# A nanobody against a DnaA N-terminal domain protein

The target is a DnaA N-terminal domain-containing protein from the bacterial candidate phyla.

Target sequence: MNSEELWQAVLAQLQLSLSPASFTTWFKNTKISSLEKNTAIISVPNSFVKEWLEQKYTKTILKILHSLNEDIKEIRYEIKSVKKEEKSRETLLF

Starting nanobody: QVQLQESGGGLVQAGGSLRLSCAASGNISSLDAMGWYRQAPGKEREFVAAIDYEGDTLYADSVKGRFTISRDNAKNTVYLQMNSLKPEDTAVYYCASDAGRYWGQGTQVTVSS

Predicted complex (target, then binder):
């Protein structure tokens, strides 16, 4: 399972347990930016989201990640503009 | 479009209290998280406090124990109760919604020594 497929599986599980508003608020524009042997690095759009996920959702996310890939033991966050691959299709740069 | 209007700022002596309000209007069906940021002159805007739709909260370390965020979902309004104010709390306080997507105009808080 690649990192994109893994993150979509995590998002699908979170979506089942969160209100639609909460899910959109916290997980829109998030992805796994790198998947190391034991660590998933999650890209978030700004410090507001980083602070909230780090303090409120890390345990939940890690439980889901570990259930999907038993090698993952740790989560780290990085702030990155994730107006991502979909945005590139919308630009005139192509 | 969402409009945010802050109120409750002013001048207060150190050790005093203020209560800020932020009322949301417009197309608010998607609002979940609201919060407060502040910006002192010459500094970058910094996180103060946030609250989600269910009432769960998060605070910057510099304000824990002194500030309390709350919300009234029926009024689409968020409050920041600021107690034990210090001169370093002097800033323009901005309301933010939708995890930083919408911002108010700001309200000035000035804490004199």
């Amino acid at each position: 399972m690649n990192s994109e497929e893994l993150w979509q599986a995590v998002l699908a599980q979170l979506q089942l347990s969160l209100s639609p508003a909460s899910f959109t608020t916290w997980f829109k524009n998030t992805k796994i930016s790198s998947l190391e042997k034991n660590t998933a690095i999650i890209s978030v759009p700004n410090s507001f989201v980083k602070e909230w996920l780090e303090q409120k959702y890390t345990k939940t996310i890690l439980k889901i990640l570990h259930s999907l890939n038993e090698d993952i033991k740790e989560i780290r966050y990085e702030i990155k503009s994730v107006k991502k691959e979909e945005k590139s299709r919308e630009t005139l740069l192509f | 479009q969402v409009q945010l209007q802050e109120s409750g700022g002013g001048l207060v002596q150190a050790g005093g209290s203020l209560r800020l309000s932020c009322a949301a209007s417009g197309n608010i069906s998607s609002l979940d998280a609201m919060g407060w940021y502040r910006q002192a002159p010459g500094k970058e805007r910094e996180f103060v406090a946030a609250i989600d739709y269910e009432g769960d909260t998060l605070y910057a370390d510099s304000v824990k124990g002194r500030f309390t965020i709350s919300r009234d979902n029926a009024k689409n309004t968020v409050y920041l109760q600021m107690n034990s104010l210090k001169p370093e709390d002097t800033a323009v306080y901005y309301c933010a919604s939708d995890a930083g997507r919408y911002w108010g105009q700001g309200t000035q808080v000035t804490v004199s020594s």

The site is mostly helical, with aromatic W26, F48 and W52 bordered by polar residues such as S22, T25, N46 and K56. The nanobody approaches it with all three CDRs and part of its framework. Numbering runs sequentially along each chain, without an antibody scheme.

Every structure and effect here is computed, and none is measured. Each round makes replacements in the reference, the best design so far, and is compared with it.

## CDR2 and CDR3 around the aromatic patch

Round 1 tests A99→L, and the complex is predicted to bind less tightly than the reference. Binder A99 lies against target F48 and hydrogen-bonds through its backbone to N46. The leucine variant cannot be placed reliably, perhaps because this arrangement of CDR3 leaves little room.

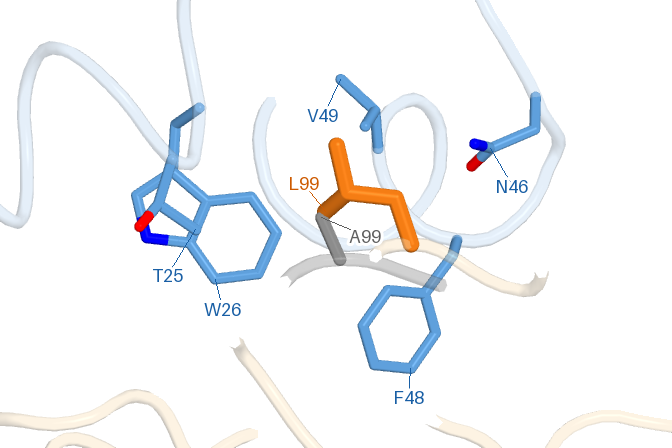
A99→L near target N46 and F48, with the old side chain gray, the new one orange and target residues blue, as in all close-ups. These views use one predicted model apiece and draw its polar contacts as dashes; the text follows the consensus of the predictions, so the two can differ.

In round 2, the computed call for D52→N/D56→L is a large loss. Both CDR2 aspartates touch target W52, and D56 forms a salt bridge with target K56. No dependable pose emerges without them. Leucine cannot keep that bridge, a plausible cost, though the replacements are not separated.

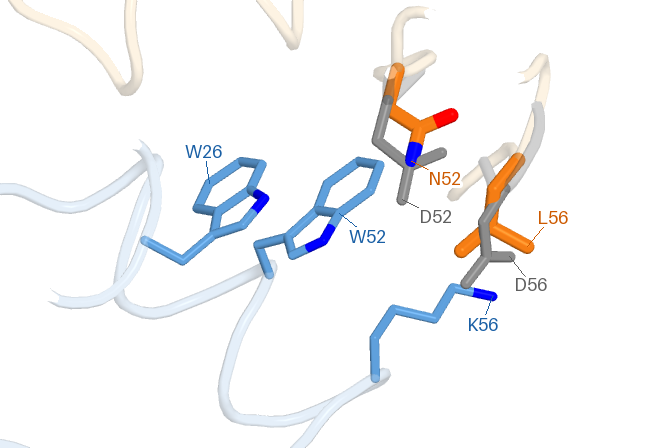
D52→N/D56→L beside target W26, W52 and K56.

In round 3, D52→E/A96→G/D98→V confers improved predicted binding and becomes the reference. The pose shifts. Binder E52, a carbon longer than aspartate, keeps the target W52 contact and gains hydrogen bonds to S22 and W26. Where binder D98 only grazes T25, valine rests against target W26 and F48 and takes over the backbone bond to N46 from A99. Binder position 96 makes no steady contact either way. Longer polar reach and a nonpolar group against the rings both make chemical sense, but the credit is shared.

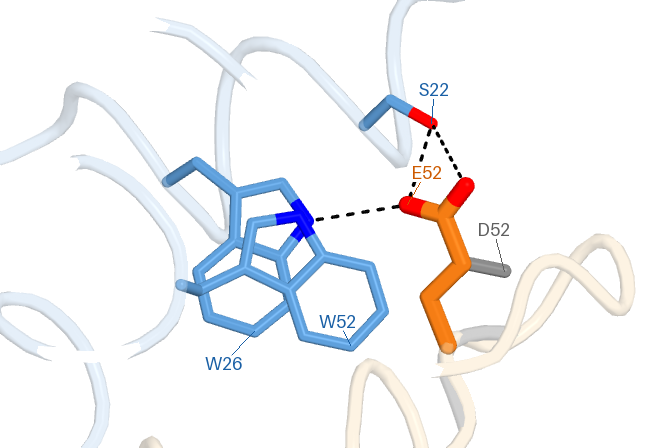
D52→E near target S22, W26 and W52, with the old binder laid onto the new pose.

Round 4 tries V98→Y, which is expected to weaken binding. The tyrosine touches target T25, W26, F48 and V49 and hydrogen-bonds to the T25 backbone, but the bond to N46 disappears. A compact side chain may seat the CDR3 backbone better.

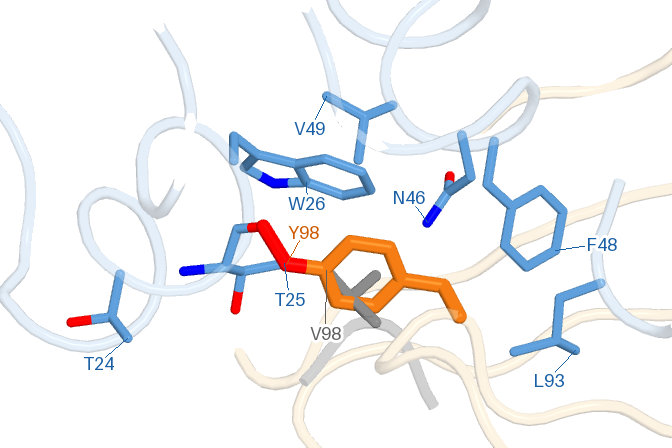
V98→Y among target T25, W26, N46, F48 and V49.

## The surface facing target F48, W52 and K56

For round 5, G35→V/E54→H/T57→Y, the predicted effect is strongly unfavorable. Binder V35 meets target F48, which glycine only skims. Histidine drops the hydrogen bond from binder E54 to target S19, while Y57 preserves the backbone bond to target K56. Crowding near F48 could contribute, but no single cause is isolated.

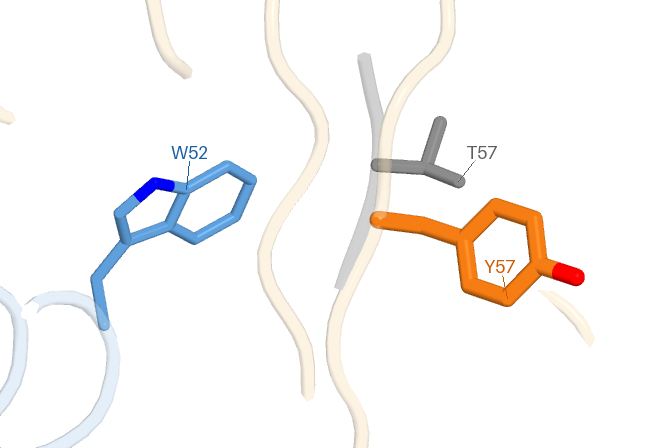
T57→Y with target W52.

Round 6, Y53→F/D56→Y, is predicted to impair binding severely. Binder Y53 has only a glancing contact with target A21, whereas D56 supplies the salt bridge to K56. The model finds no convincing placement. As in round 2, suspicion falls on the missing acid, again without a separate test.

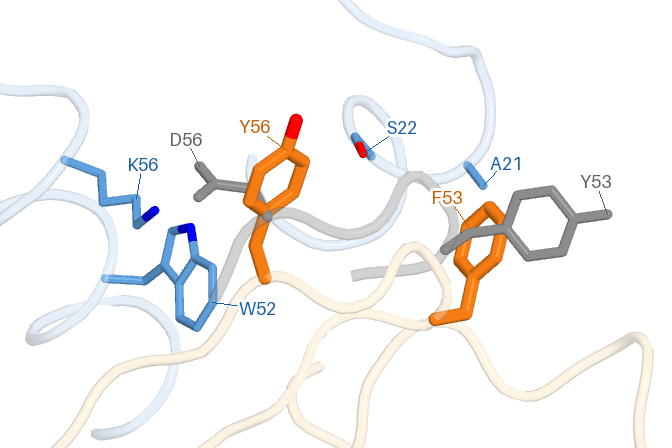
Y53→F/D56→Y near target A21, S22, W52 and K56.

Round 7 makes A50→L/L58→W, and the modelled complex binds far less tightly. Binder A50 sits against target W52, and L58 lies along target E51, W52, Q55 and K56. Both replacements add bulk where the surfaces already meet, which may be why the pose becomes uncertain.

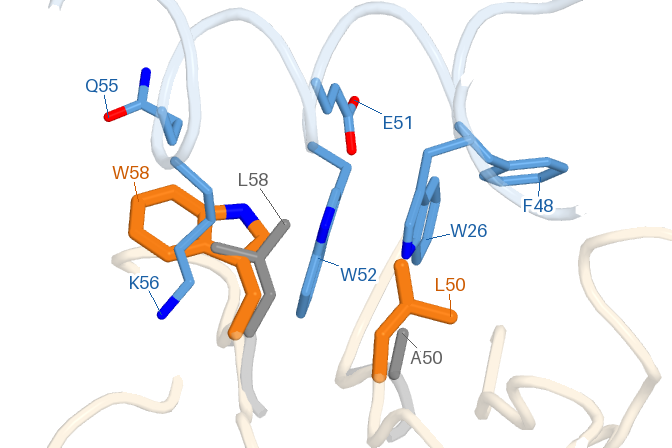
A50→L/L58→W facing target F48, E51, W52, Q55 and K56.

In round 8, the predicted call for I51→N/L58→N is a loss. Binder position 51 hardly reaches target W52 before or after. Binder N58 keeps most of leucine's neighbors and hydrogen-bonds to the target E51 backbone, while binder E54 loses its bond to S19. An amide may cover this helix less well than leucine, though removing the largely inward-facing isoleucine could also matter.

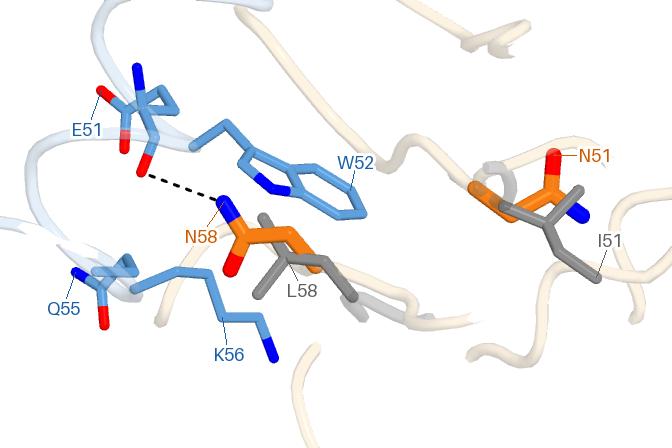
I51→N/L58→N beside target E51, W52, Q55 and K56.

## CDR1 and the edges of the site

In round 9, G35→R confers diminished predicted binding. Binder G35 lies just within reach of target F48; arginine extends to F94. The pose moves, and binder F47, A50 and L58 lose contact with target E51, W52 and K56, respectively. The peripheral gain seems to cost the central fit.

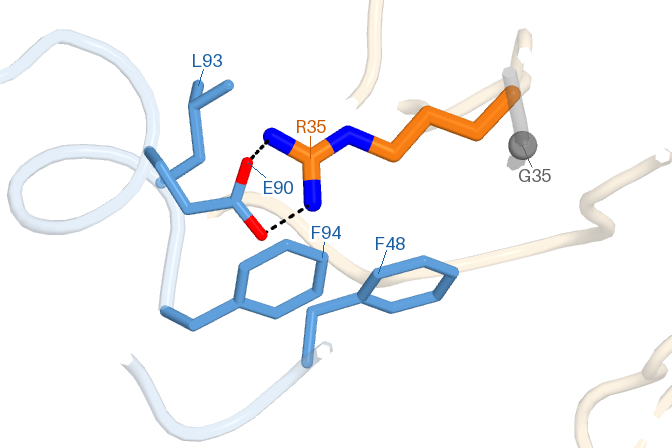
G35→R near target F48, E90, L93 and F94.

Round 10 tests A33→L, which is expected to weaken binding sharply. Binder A33 rests directly against target W26, and leucine yields no trustworthy pose. The space beside that ring likely suits little more than a methyl group.

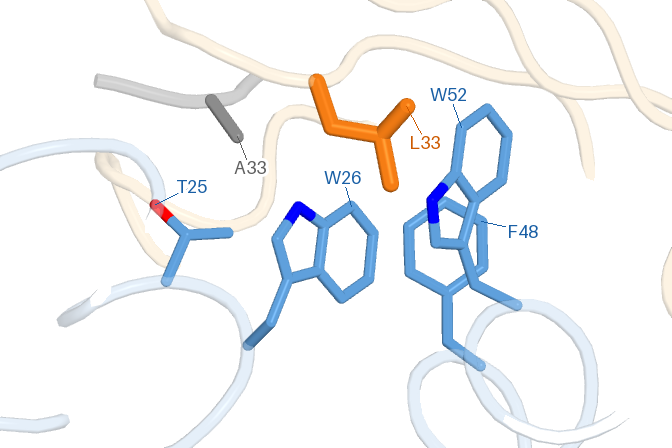
A33→L among target T25, W26, F48 and W52.

For round 11, E54→Q, the computed effect is about neutral, and the reference stays. Glutamine keeps the hydrogen bond to target S19, suggesting that this CDR2 position needs no charge. Outlying contacts with target E90 and F94 lapse at little apparent cost.

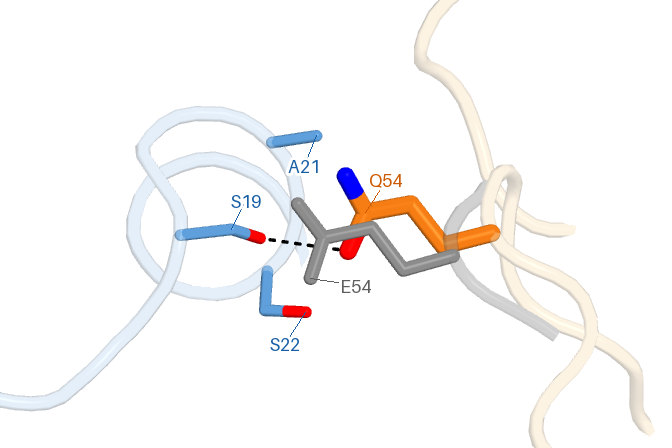
E54→Q beside target S19, A21 and S22.

## The target K56 helix and the T25 rim

Round 12, L58→I, is predicted to improve binding, and it is carried forward. Isoleucine touches the same target residues, E51, W52, Q55 and K56. The pose shifts, giving binder Y59 a backbone hydrogen bond to Q55 while contacts with target S19, E90 and F94 fall away. These changes do not clearly explain the gain.

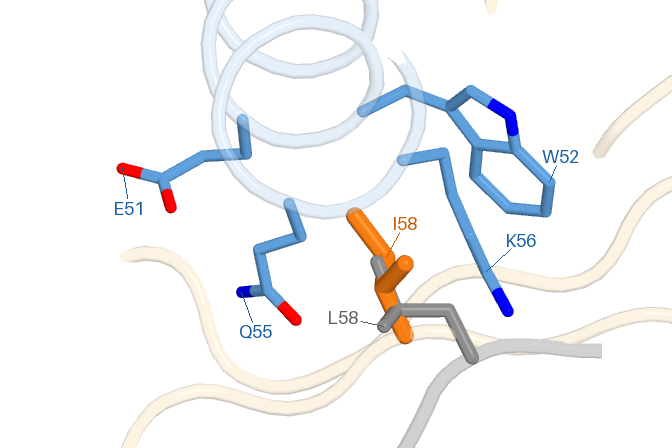
L58→I along target E51, W52, Q55 and K56.

Round 13 introduces A99→L/R101→G, and the complex is predicted to bind more tightly, making this the reference. Neither original residue has a steady target contact at this stage. Binder L99 now reaches target T24 and T25, V98 also gains T25, and G101 makes no lasting contact. Leucine at 99 loses in round 1, when the alanine is engaged with N46 and F48. The rearranged CDR3 may now give it room, although removing the arginine could also account for the gain.

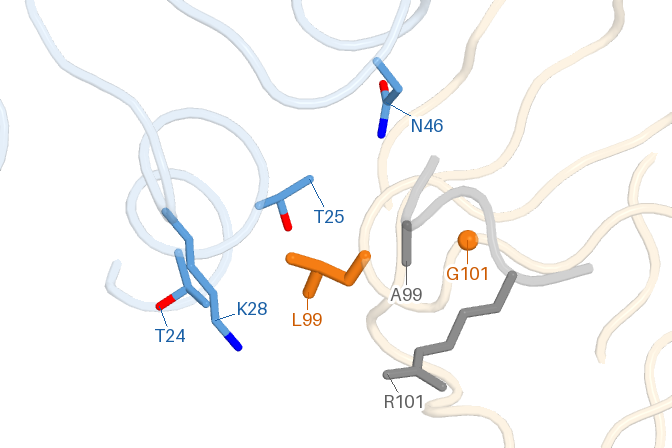
A99→L/R101→G near target T24, T25, K28 and N46.

## Around target W26 and W52

Round 14 applies A33→L to this reference, and the computed call is a large loss. Alanine still touches target W26, and the leucine variant again has no reliable placement. The apparent space limit persists in both backgrounds.

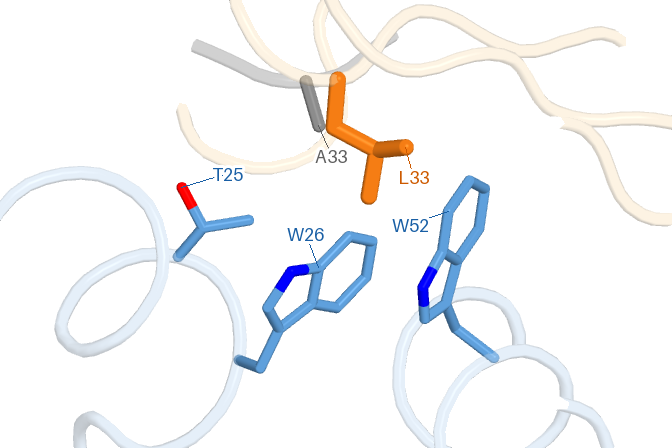
A33→L beside target T25, W26 and W52.

In round 15, A50→V/E52→W confers greatly diminished predicted binding. Binder V50 adds contact with target F48. The new tryptophan spreads over target A21, S22, T25, W26 and W52 but forfeits glutamate's hydrogen bonds. Binder D56 and T57 both lose their bonds to target K56, suggesting that the combined bulk displaces CDR2.

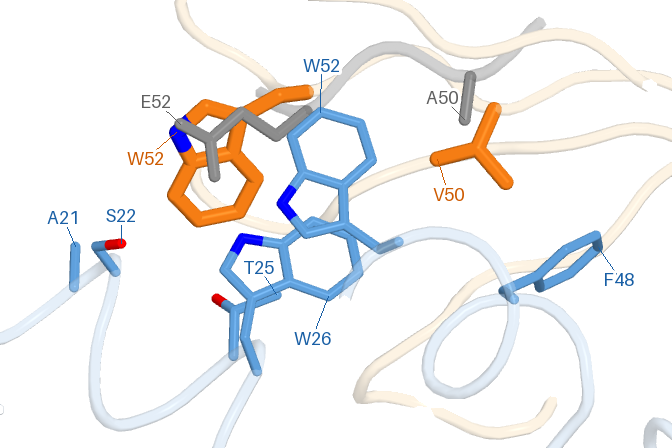
A50→V/E52→W among target A21, S22, T25, W26, F48 and W52.

Round 16 tries A50→Y, which is expected to weaken binding greatly. Tyrosine touches target F48 as well as W52, but binder V98 loses its T25 contact and its backbone bond to N46. This single replacement supports a size limit at binder position 50, consistent with the leucine and valine variants.

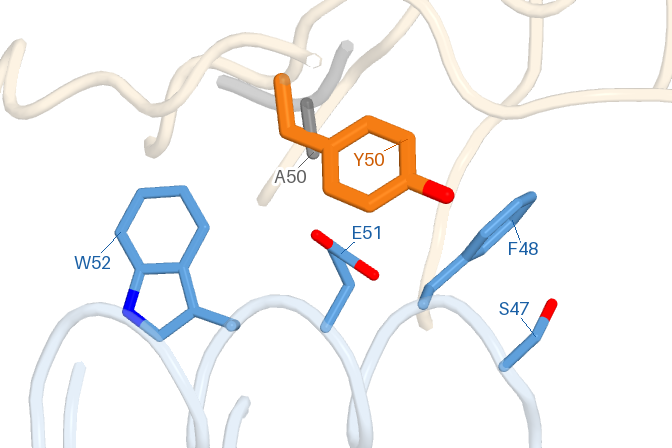
A50→Y near target S47, F48, E51 and W52.

For round 17, I51→M, the predicted effect is roughly neutral, so isoleucine stays. Either side chain only brushes target W52, and a new hydrogen bond from binder E54 to target S22 brings no evident benefit. Another hydrophobic residue seems acceptable at this marginal position.

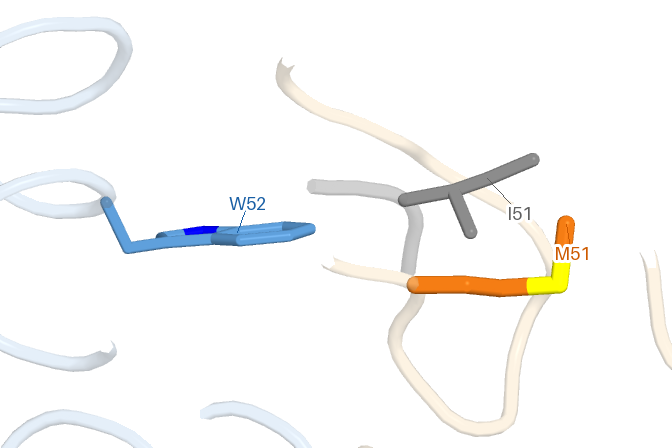
I51→M with target W52.

Round 18, E52→Y, is predicted to impair binding. Tyrosine contacts target S22, T25, W26 and W52 and hydrogen-bonds to the S22 backbone, but the bond to W26 is gone, and binder V98 loses T25. Glutamate's hydrogen bonding appears to be worth more than broader aromatic contact.

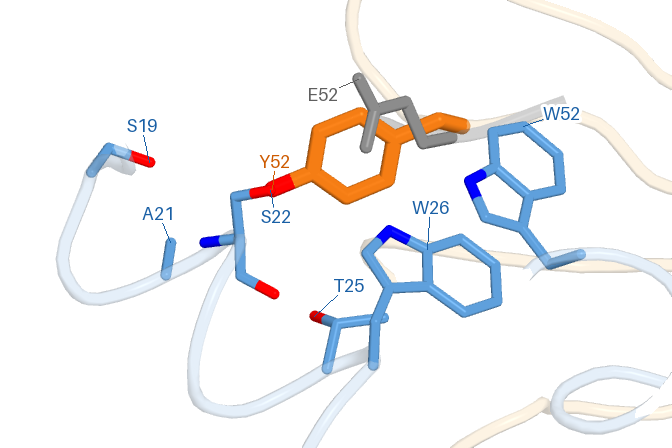
E52→Y among target S22, T25, W26 and W52.

## Binder position 58 and its neighbors

Round 19 makes I58→L, and the modelled complex binds more tightly, so it becomes the reference. Leucine covers the same stretch of target E51, W52, Q55 and K56. Binder Y59 loses its bond to Q55, while binder A50, Y53 and E54 gain contacts with target F48, A21 and S19, respectively. This reverses round 12, yet both directions are predicted gains. The intervening CDR3 changes or variability in the predictions could be responsible, so neither isomer has a general advantage.

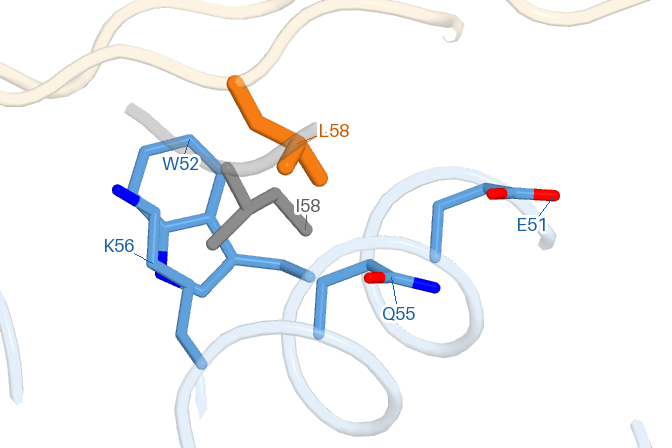
I58→L along target E51, W52, Q55 and K56.

## The whole interface

The best design is the round 19 variant, which differs from the start by D52→E/A96→G/D98→V/A99→L/R101→G. It is predicted to bind far better than the starting nanobody, with a confidently modelled interface.

Final sequence: QVQLQESGGGLVQAGGSLRLSCAASGNISSLDAMGWYRQAPGKEREFVAAIEYEGDTLYADSVKGRFTISRDNAKNTVYLQMNSLKPEDTAVYYCGSVLGGYWGQGTQVTVSS

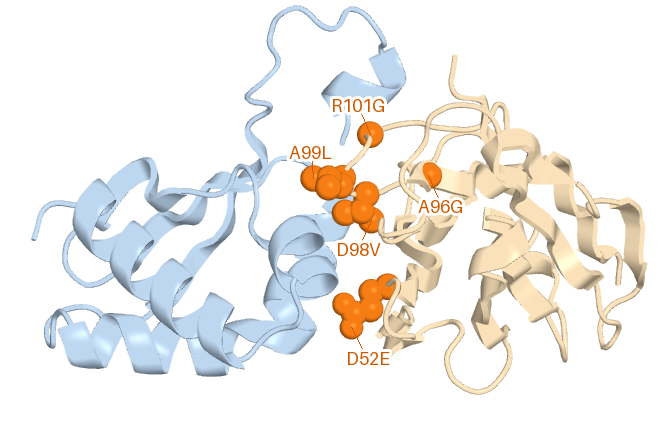
The final complex, with the target pale blue, the binder pale orange and side chains that differ from the start as orange spheres.

The predictions favor compact nonpolar side chains against the target's aromatic patch: alanine at binder 33 for W26, alanine at 50 for F48 and W52, and valine at 98 for W26 and F48, with its backbone bonded to N46. Binder 58 suits leucine or isoleucine along the target helix from E51 to K56. Leucine at binder 99 is favored only alongside G101 and the round 3 replacements, and it ends up against target K28. Framework Y37, R45, F47 and W103 complete the contact around target F48 and F94.

Among polar contacts, the predictions favor glutamate at binder 52 for target S22 and W26, and keeping the D56 salt bridge and T57 backbone bond to target K56. Binder 54 accepts glutamate or glutamine near target S19.

They disfavor enlarging binder 33, 35 or 50 and placing aromatic rings at binder 52 or 98. Both variants lacking D56 also fare very poorly, though each carries another replacement. On this target, extra bulk often adds local contact while costing hydrogen bonds that appear to hold the loops in place.